Biochemist: The target is the TnpV protein from Lachnospiraceae: MYYPDLGLSEGTGYSIGKYGRLRRKYLQEERKEEDFRLFLNGELNEHLRRVDEACEQRMEVLIEQMMGRLGVTEQLKAENQMKWVGMTNNIRNLAEEIVVEEIVYQ

The starting antibody Fv is: VH: QVQLQQSGAELAKPGASVNLSCKASGYESLFIRNHWVKQRPGQGLEWIGYIYPLIDLTSYNQQFKDKATLTADKSSSTAYMQLSRLTYEDSSVYYCARPAGFNPSSGGSLDVWGTGTTVTVSS VL: DVLMTQIPLSLPVSLGDQASISCRSSQNLLSSDGDTRLEWYLQKPGQSPKLLIYKASDRYSGVPDRFSGSGSGTDFTLKISRVEAEDLGVYYCFQHRQGRRTFGSGTKLEIK

Structure prediction before any mutation:
């Protein structure tokens, strides 16, 4: 069943982030009954916003933990900026993989 | 050269536990998931779970969550799988494997495999 | 759960023949990033599995070009254009879409 995209990207005071958009795509592809129910009950935008929020909070926790474990500090940034940037990018990518599997694909 | 070195064969009695090891060399193992796979004699492959050694974060196949416990020792680049409350159904070869490269968005192609550890459960 | 069905279970061939192995998934394996989460592995007798194909059609490093993968969505095929003795063993398809991970039942490639 097709139903319109009710302006998730157009927003009426709320902007759905990337995890919410990924969640909506997952629902449409793999959880169509749940997607339709959320849409009909007027709960879809709030659901996606909560997924965005949970993912961002989890990302913050994971990044902080990984930076601590790997010694990614302001001192490292000052001493070797290229290494700091590379490690930070790797940490963010790893954390994102975890968060998407833990939260978005439920 | 990238390698996963697995511990030797285990013989155990029903109800016991065994601890299997998988030592990584030739790559930075902290950033890469370490996966475990079961193969019963003459049968196919079953995915057990993985661990991200950096933060000891694990994910399990539901069928194995009460059977297998995954841990890692970062200083020795070694991952471990403990199998508990062994039964005859646990007699299998157990492989460790890692996903390809440093692609953190990967769905984890398993391009490096250990040689396997045979576990035999018998009275 | 995602079911992975392989056909045939056993495929007897003569050396030099073309071989074709089918894998069917109960769910679409195309991910939101545009990559298909389908791989092929070969396990030779007495050895660990080895990766042959990833993303349904991409050959892993060092894999001869006589191996080719094709298909999309739920239906996938591995072809070997000219079977050699070193190609004998059990072939597994594997899906890893959205955090779930399932091996197919395997197809044994063996000499007639």
């Amino acid at each position: 069943m097709y139903y319109p995209d009710l302006g998730l990207s157009e927003g009426t005071g709320y902007s759905i982030g990337k995890y919410g958009r990924l969640r909506r795509k997952y629902l449409q592809e793999e959880r169509k009954e749940e997607d339709f129910r959320l849409f009909l009950n007027g709960e879809l935008n709030e659901h996606l916003r909560r997924v965005d929020e949970a993912c961002e909070q989890r990302m913050e926790v994971l990044i902080e933990q990984m930076m601590g474990r790997l010694g990614v500090t302001e001192q490292l940034k000052a001493e070797n900026q290229m290494k700091w940037v590379g490690m930070t990018n790797n940490i963010r990518n790893l954390a994102e993989e975890i968060v998407v599997e833990e939260i978005v694909y439920q | 050269q990238v390698q996963l070195q697995q511990s030797g064969a285990e013989l155990a009695k029903p109800g016991a536990s065994v601890n299997l090891s998988c030592k990584a060399s030739g790559y930075e193992s902290l950033f890469i998931r370490n996966h475990w796979v079961k193969q019963r004699p003459g049968q196919g492959l079953e995915w057990i779970g993985y661990i991200y050694p950096l933060i000891d974060l694990t994910s399990y196949n539901q069928q194995f969550k009460d059977k297998a416990t995954l841990t890692a020792d970062k200083s020795s680049s070694t991952a471990y799988m403990q199998l508990s409350r062994l039964t005859y159904e646990d007699s299998s070869v157990y492989y460790c494997a890692r996903p390809a490269g440093f692609n953190p968005s990967s769905g984890g192609s398993l391009d490096v495999w250990g040689t396997g550890t045979t576990v035999t459960v018998s009275s | 759960d995602v079911l992975m069905t392989q056909i045939p279970l056993s495929l007897p061939v003569s050396l030099g023949d073309q071989a074709s192995i089918s894998c069917r998934s109960s769910q679409n394996l195309l991910s939101s990033d545009g990559d298909t989460r389908l791989e092929w592995y070969l396990q030779k007798p007495g050895q660990s599995p080895k990766l042959l194909i990833y993303k349904a059609s991409d050959r892993y490093s060092g894999v001869p070009d006589r191996f080719s993968g094709s298909g999309s969505g739920t239906d996938f095929t591995l072809k070997i254009s000219r079977v050699e003795a070193e190609d004998l063993g059990v072939y597994y398809c594997f899906q890893h879409r959205q955090g779930r991970r399932t091996f197919g039942s395997g197809t044994k490639l063996e000499i007639k």

How does it sit?

Structural biologist: Mostly against target helices. I number each chain sequentially and mark antibody residues VH or VL; unmarked residues are the target's. VH CDR-H2 covers M66, L70, L94 and I98, while VH R33 and VL R101 form salt bridges with E101. All structures and outcomes here are predictions, with no experiment behind them.

Biochemist: What about S to Y at VL position 31, with Q to P at VL 98?

Structural biologist: The serine has no steady contact, and the glutamine lies against Y26 and Y105. Computed binding goes up, making this the baseline. VL Y31 grazes E29 and E30, and VL P98 keeps Y105. Proline may stiffen the loop, though neither change is tested alone.

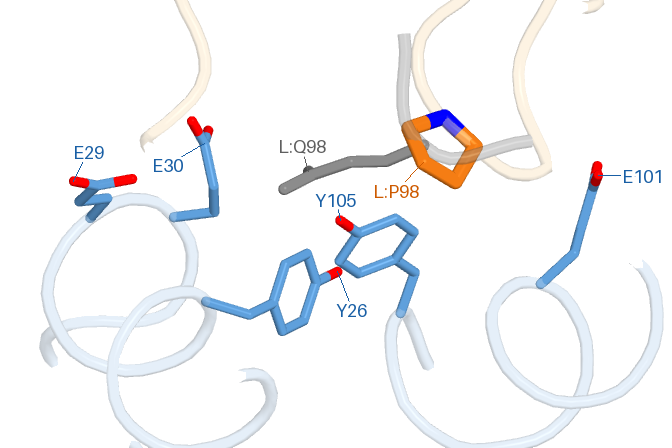
VL Q to P at 98 near Y26, E101 and Y105, with the old side chain gray, the new orange and target residues blue. Throughout, dashed lines are the polar contacts of just the one model drawn; a bond that most other predictions lack is treated as absent in the text.

Biochemist: And L to T at VH 54, with F to H at VH 102?

Structural biologist: The leucine rests on M66 and L70, its backbone hydrogen-bonded to R69; the phenylalanine brushes N90 and E97. The variant underperforms in silico, with no reliable placement. Both changes add polarity, which probably suits this greasy surface poorly.

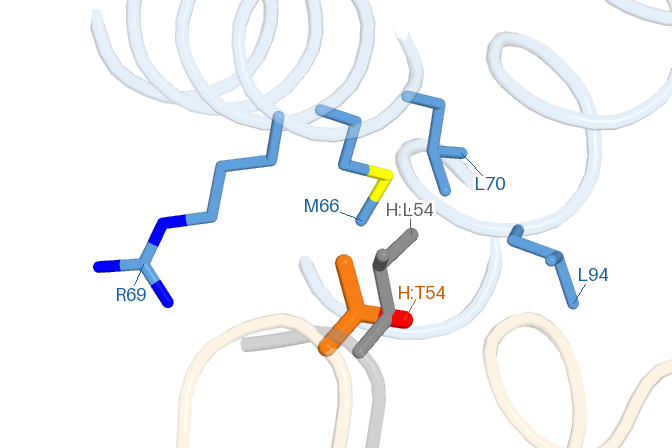
VH L to T at 54 beside M66, R69, L70 and L94.

Biochemist: L to V at VH 54, plus D to G at VH 111?

Structural biologist: The leucine sits as before, and the aspartate has no steady partner. Computed binding holds level, so the baseline stays. VH V54 keeps the leucine's contacts. Valine is shaped like threonine, hinting that polarity matters here more than length.

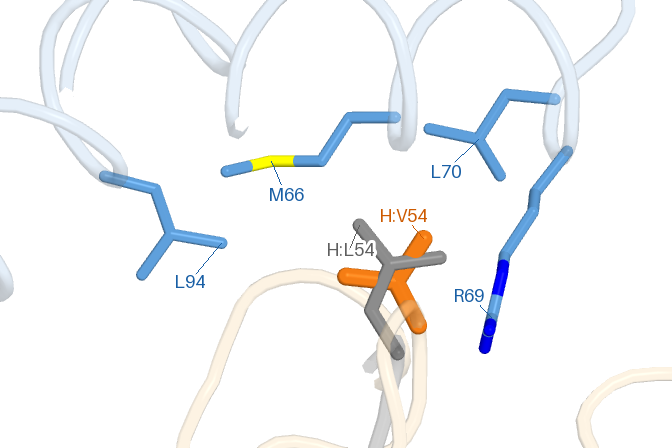
VH L to V at 54 beside M66, R69, L70 and L94.

Biochemist: I to Y at VH 55?

Structural biologist: The isoleucine nestles against Q65, M66 and R69. Computed binding goes down sharply, and no dependable pose emerges. The ring is probably too bulky for a spot so close to the helix.

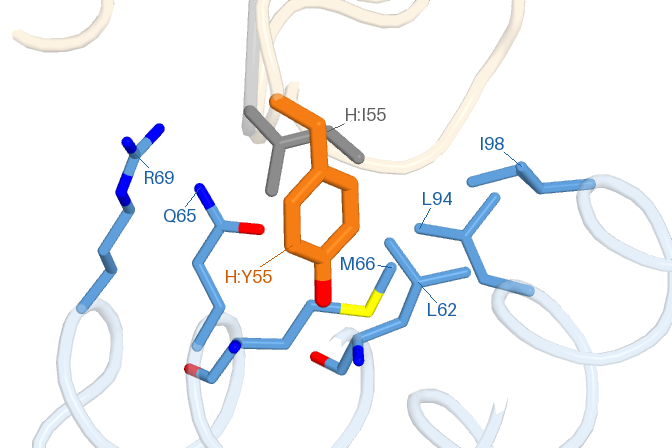
VH I to Y at 55, overlaid on the earlier pose near L62, Q65, M66 and R69.

Biochemist: I to V at the same position?

Structural biologist: Replacing that same isoleucine, valine outperforms in silico and joins the baseline. It retains Q65 and M66, and VH L54 now reaches L94, although VH R33 and VH Y50 lose their bonds to E101. A smaller side chain may let the loop settle closer.

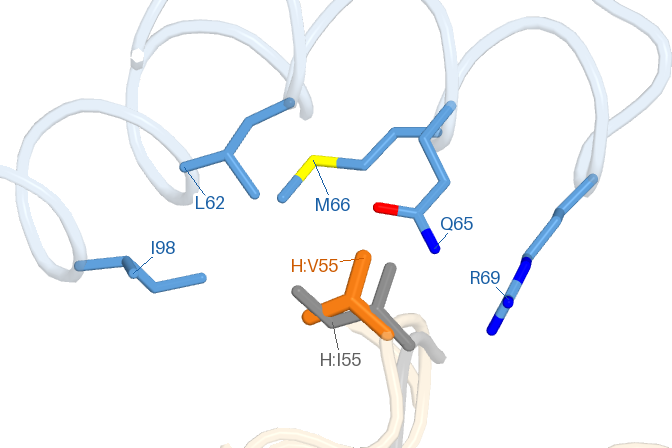
VH I to V at 55 among L62, Q65, M66, R69 and I98.

Biochemist: S to Y at VL 32, with Y to F at VL 60?

Structural biologist: The serine touches K25 and E29, with a backbone hydrogen bond to E29; VL Y60 has no steady contact. Computed binding goes down. The pose shifts, bringing VL Y32 onto L22 and E96 while VH F31 leaves N90, I91 and L94. That lost packing may outweigh the gain.

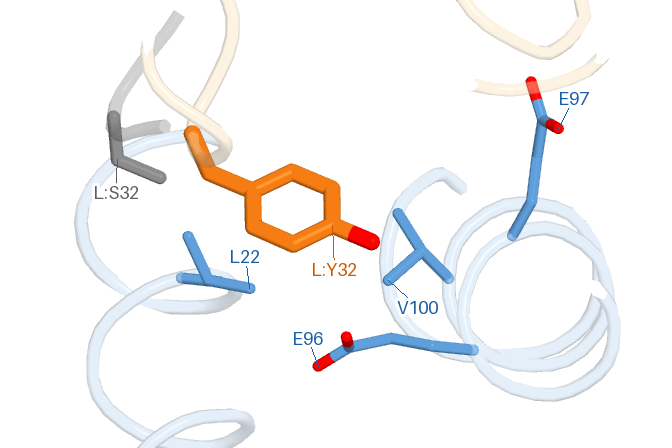
VL S to Y at 32 near L22, E96 and V100, with the old binder overlaid on the new pose.

Biochemist: G to N at VL 99?

Structural biologist: The glycine's backbone hydrogen-bonds to E101. The variant ties in silico and is not kept. Asparagine makes the same bond, and its side chain apparently adds little in this pose.

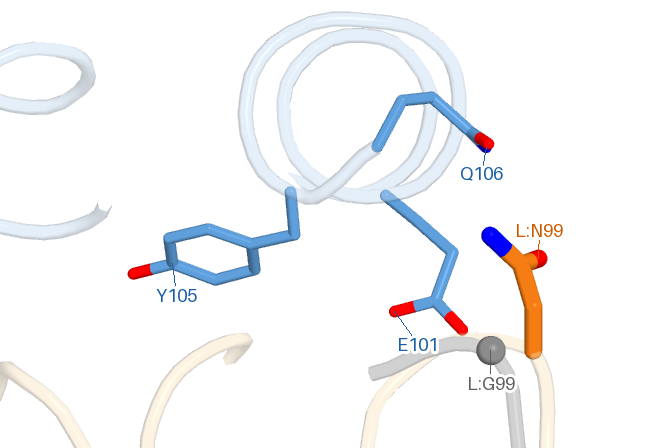
VL G to N at 99 near E101, Y105 and Q106.

Biochemist: F to L at VH 31, together with S to Y at VL 32?

Structural biologist: The phenylalanine covers L70, N90, I91 and L94, and the serine still touches K25 and E29. This pair outperforms in silico and becomes the baseline. In a shifted pose, VL Y32 lies on L22, E96 and V100, VH L31 only skims L70, VH V55 gains L62 and I98, and VH Y50 regains its hydrogen bond to E101. Perhaps the smaller VH residue accommodates the pose that this tyrosine favors.

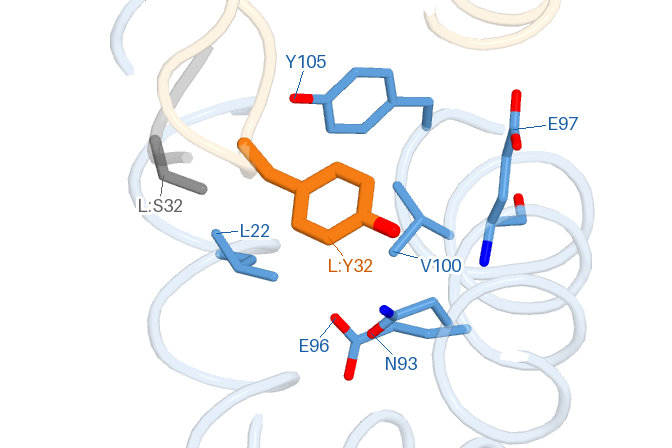
VL S to Y at 32 near L22, E96, V100 and Y105, with the old binder overlaid on the new pose.

Biochemist: L to F at VH 54, and Y to F at VL 31?

Structural biologist: The leucine contacts M66, R69 and L70, and the tyrosine leans on Y105. Computed binding is essentially unchanged, as is the baseline. The pose moves: VH F54 gains L62 and Q65 but loses L70 and the backbone bond to R69, seemingly an even trade. VL F31 holds Y105 without a hydroxyl.

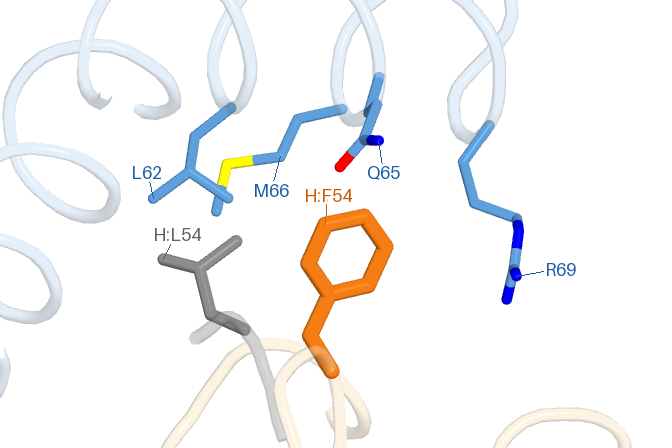
VH L to F at 54 near L62, Q65, M66 and R69, with the old binder overlaid on the new pose.

Biochemist: F to P at VH 102, with Y to L at VL 32?

Structural biologist: The phenylalanine now sits on L70 and L94, and the tyrosine on L22, E96 and V100. The variant underperforms in silico. VH P102 just grazes N90, and VL L32 falls short of V100. Reduced hydrophobic cover is a plausible cause, but either change could be responsible.

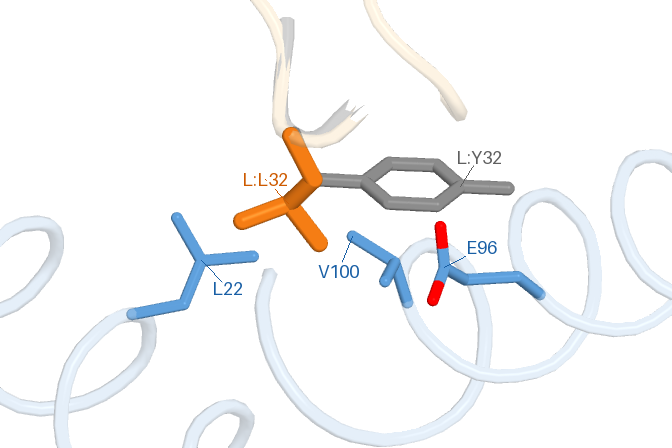
VL Y to L at 32 near L22, E96 and V100, with the old binder overlaid on the new pose.

Biochemist: Y to I at VH 52, L to I at VH 54, and G to N at VL 99?

Structural biologist: The tyrosine touches I98, the leucine M66, R69 and L70, and the glycine only just meets E101. Computed binding goes up, and all three enter the baseline. VH I52 spans L94 and I98, while VH I54 preserves the leucine's contacts. VL N99 hydrogen-bonds through its backbone to E101 and also bonds to the backbone of Y105, and VL Y32 gains a hydrogen bond to E96. Closer packing and added polar anchoring may both contribute.

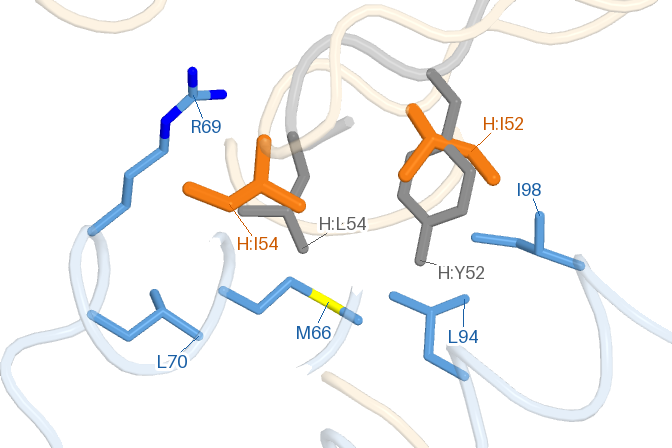
VH L to I at 54 and Y to I at 52 against M66, R69, L70, L94 and I98.

Biochemist: Y to F at VH 50, with N to T at VL 99?

Structural biologist: Both old residues hydrogen-bond to E101, and the asparagine also to the Y105 backbone. Computed binding goes down. VH F50, lacking the hydroxyl, hardly reaches E101, and VL T99 merely rests on Y105. The missing hydrogen bonds are the likely cost.

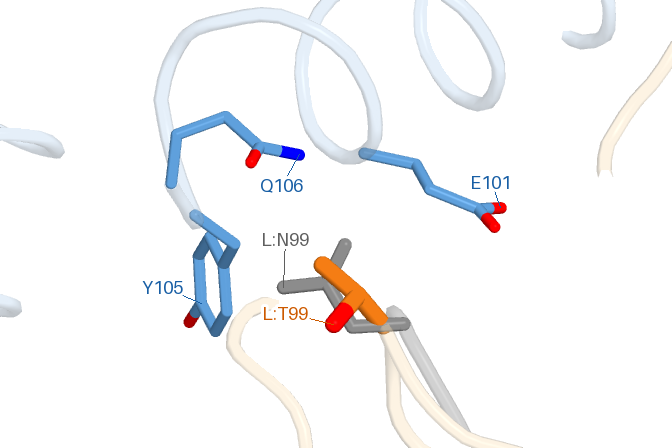
VL N to T at 99 near E101, Y105 and Q106.

Biochemist: I to L at VH 54, V to E at VH 55, and Y to R at VL 31?

Structural biologist: The isoleucine covers M66, R69 and L70, the valine L62, Q65 and M66, and the tyrosine Y105. The variant underperforms badly in silico, with no trustworthy pose. Leucine served at VH 54 earlier, so I suspect the new charges, especially glutamate against L62 and M66.

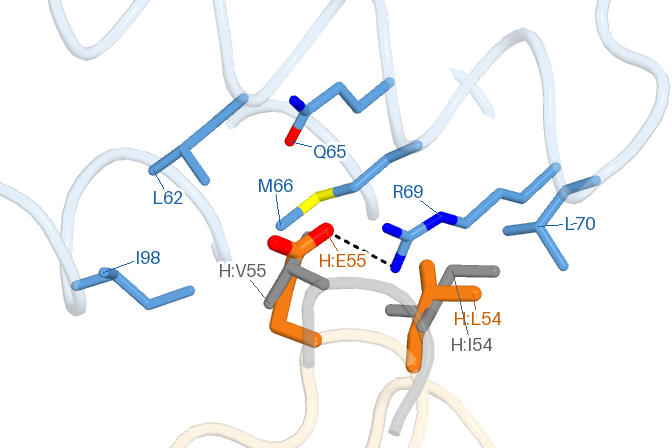
VH V to E at 55 and I to L at 54 near L62, Q65, M66, R69 and L70.

Biochemist: L to A at VL 29?

Structural biologist: That leucine makes no lasting target contact. Computed binding stays about the same, and the baseline stands. Alanine makes none either, while VL Y32 swaps its hydrogen bond to E96 for a backbone one to Y105.

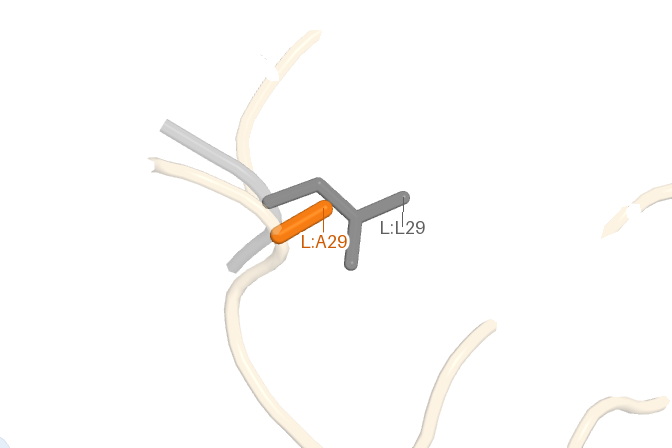
VL L to A at 29, with no target residue close enough to draw.

Biochemist: In VH, I to V at 32, F to P at 102, and N to D at 103?

Structural biologist: The isoleucine has no steady contact, the phenylalanine covers L70, N90, I91 and L94, and the asparagine touches N90. The variant matches the baseline in silico and is not adopted. Of the new residues, only VH P102 contacts the target, at N90. VH L31 picks up L94 and VH R33 bridges to E101, which may compensate.

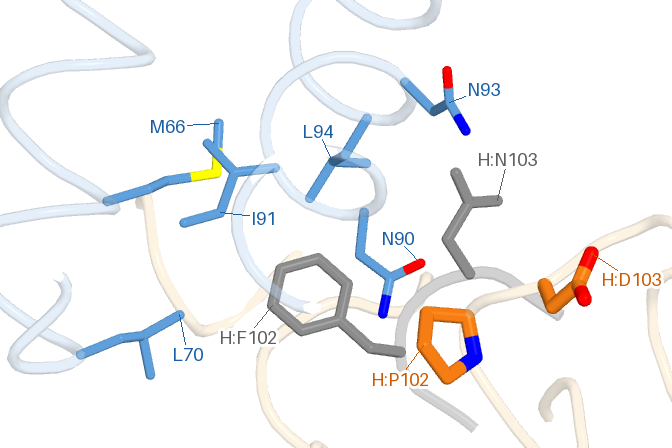
VH F to P at 102 and N to D at 103 near L70, N90, I91 and L94.

Biochemist: Which design comes out best?

Structural biologist: The baseline carrying VH L31, I52, I54 and V55 with VL Y31, Y32, P98 and N99. It far outperforms the start in silico, with a confidently predicted interface.

Its sequence is: VH: QVQLQQSGAELAKPGASVNLSCKASGYESLLIRNHWVKQRPGQGLEWIGYIIPIVDLTSYNQQFKDKATLTADKSSSTAYMQLSRLTYEDSSVYYCARPAGFNPSSGGSLDVWGTGTTVTVSS VL: DVLMTQIPLSLPVSLGDQASISCRSSQNLLYYDGDTRLEWYLQKPGQSPKLLIYKASDRYSGVPDRFSGSGSGTDFTLKISRVEAEDLGVYYCFQHRPNRRTFGSGTKLEIK

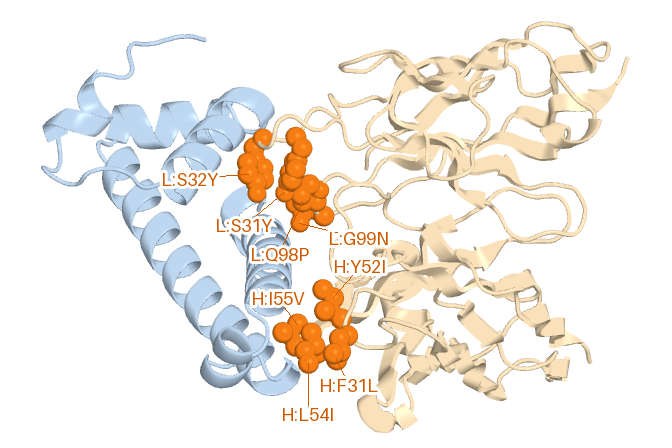
The whole final complex, target pale blue and binder pale orange, with side chains that differ from the start as orange spheres.

Biochemist: So what does this target want?

Structural biologist: The predictions favor nonpolar side chains at VH 52, 54 and 55 over the patch formed by L62, M66, L70, L94 and I98. VH 54 tolerates several sizes, whereas VH 55 does best with a small valine. VH F102 adds cover but appears replaceable.

In VL, they favor an aromatic ring at 31 and proline at 98 against Y105, and tyrosine at 32 over L22 and V100, provided it comes with leucine at VH 31. The target's glutamates take polar partners: VH Y50, VL N99 and VL R101 at E101, VH R33 at E97, and VL R97 at E30.

Avoid bulk at VH 55 and, more tentatively since those changes came in groups, polarity or charge at VH 54 and 55 and losing the hydrogen bonds around E101.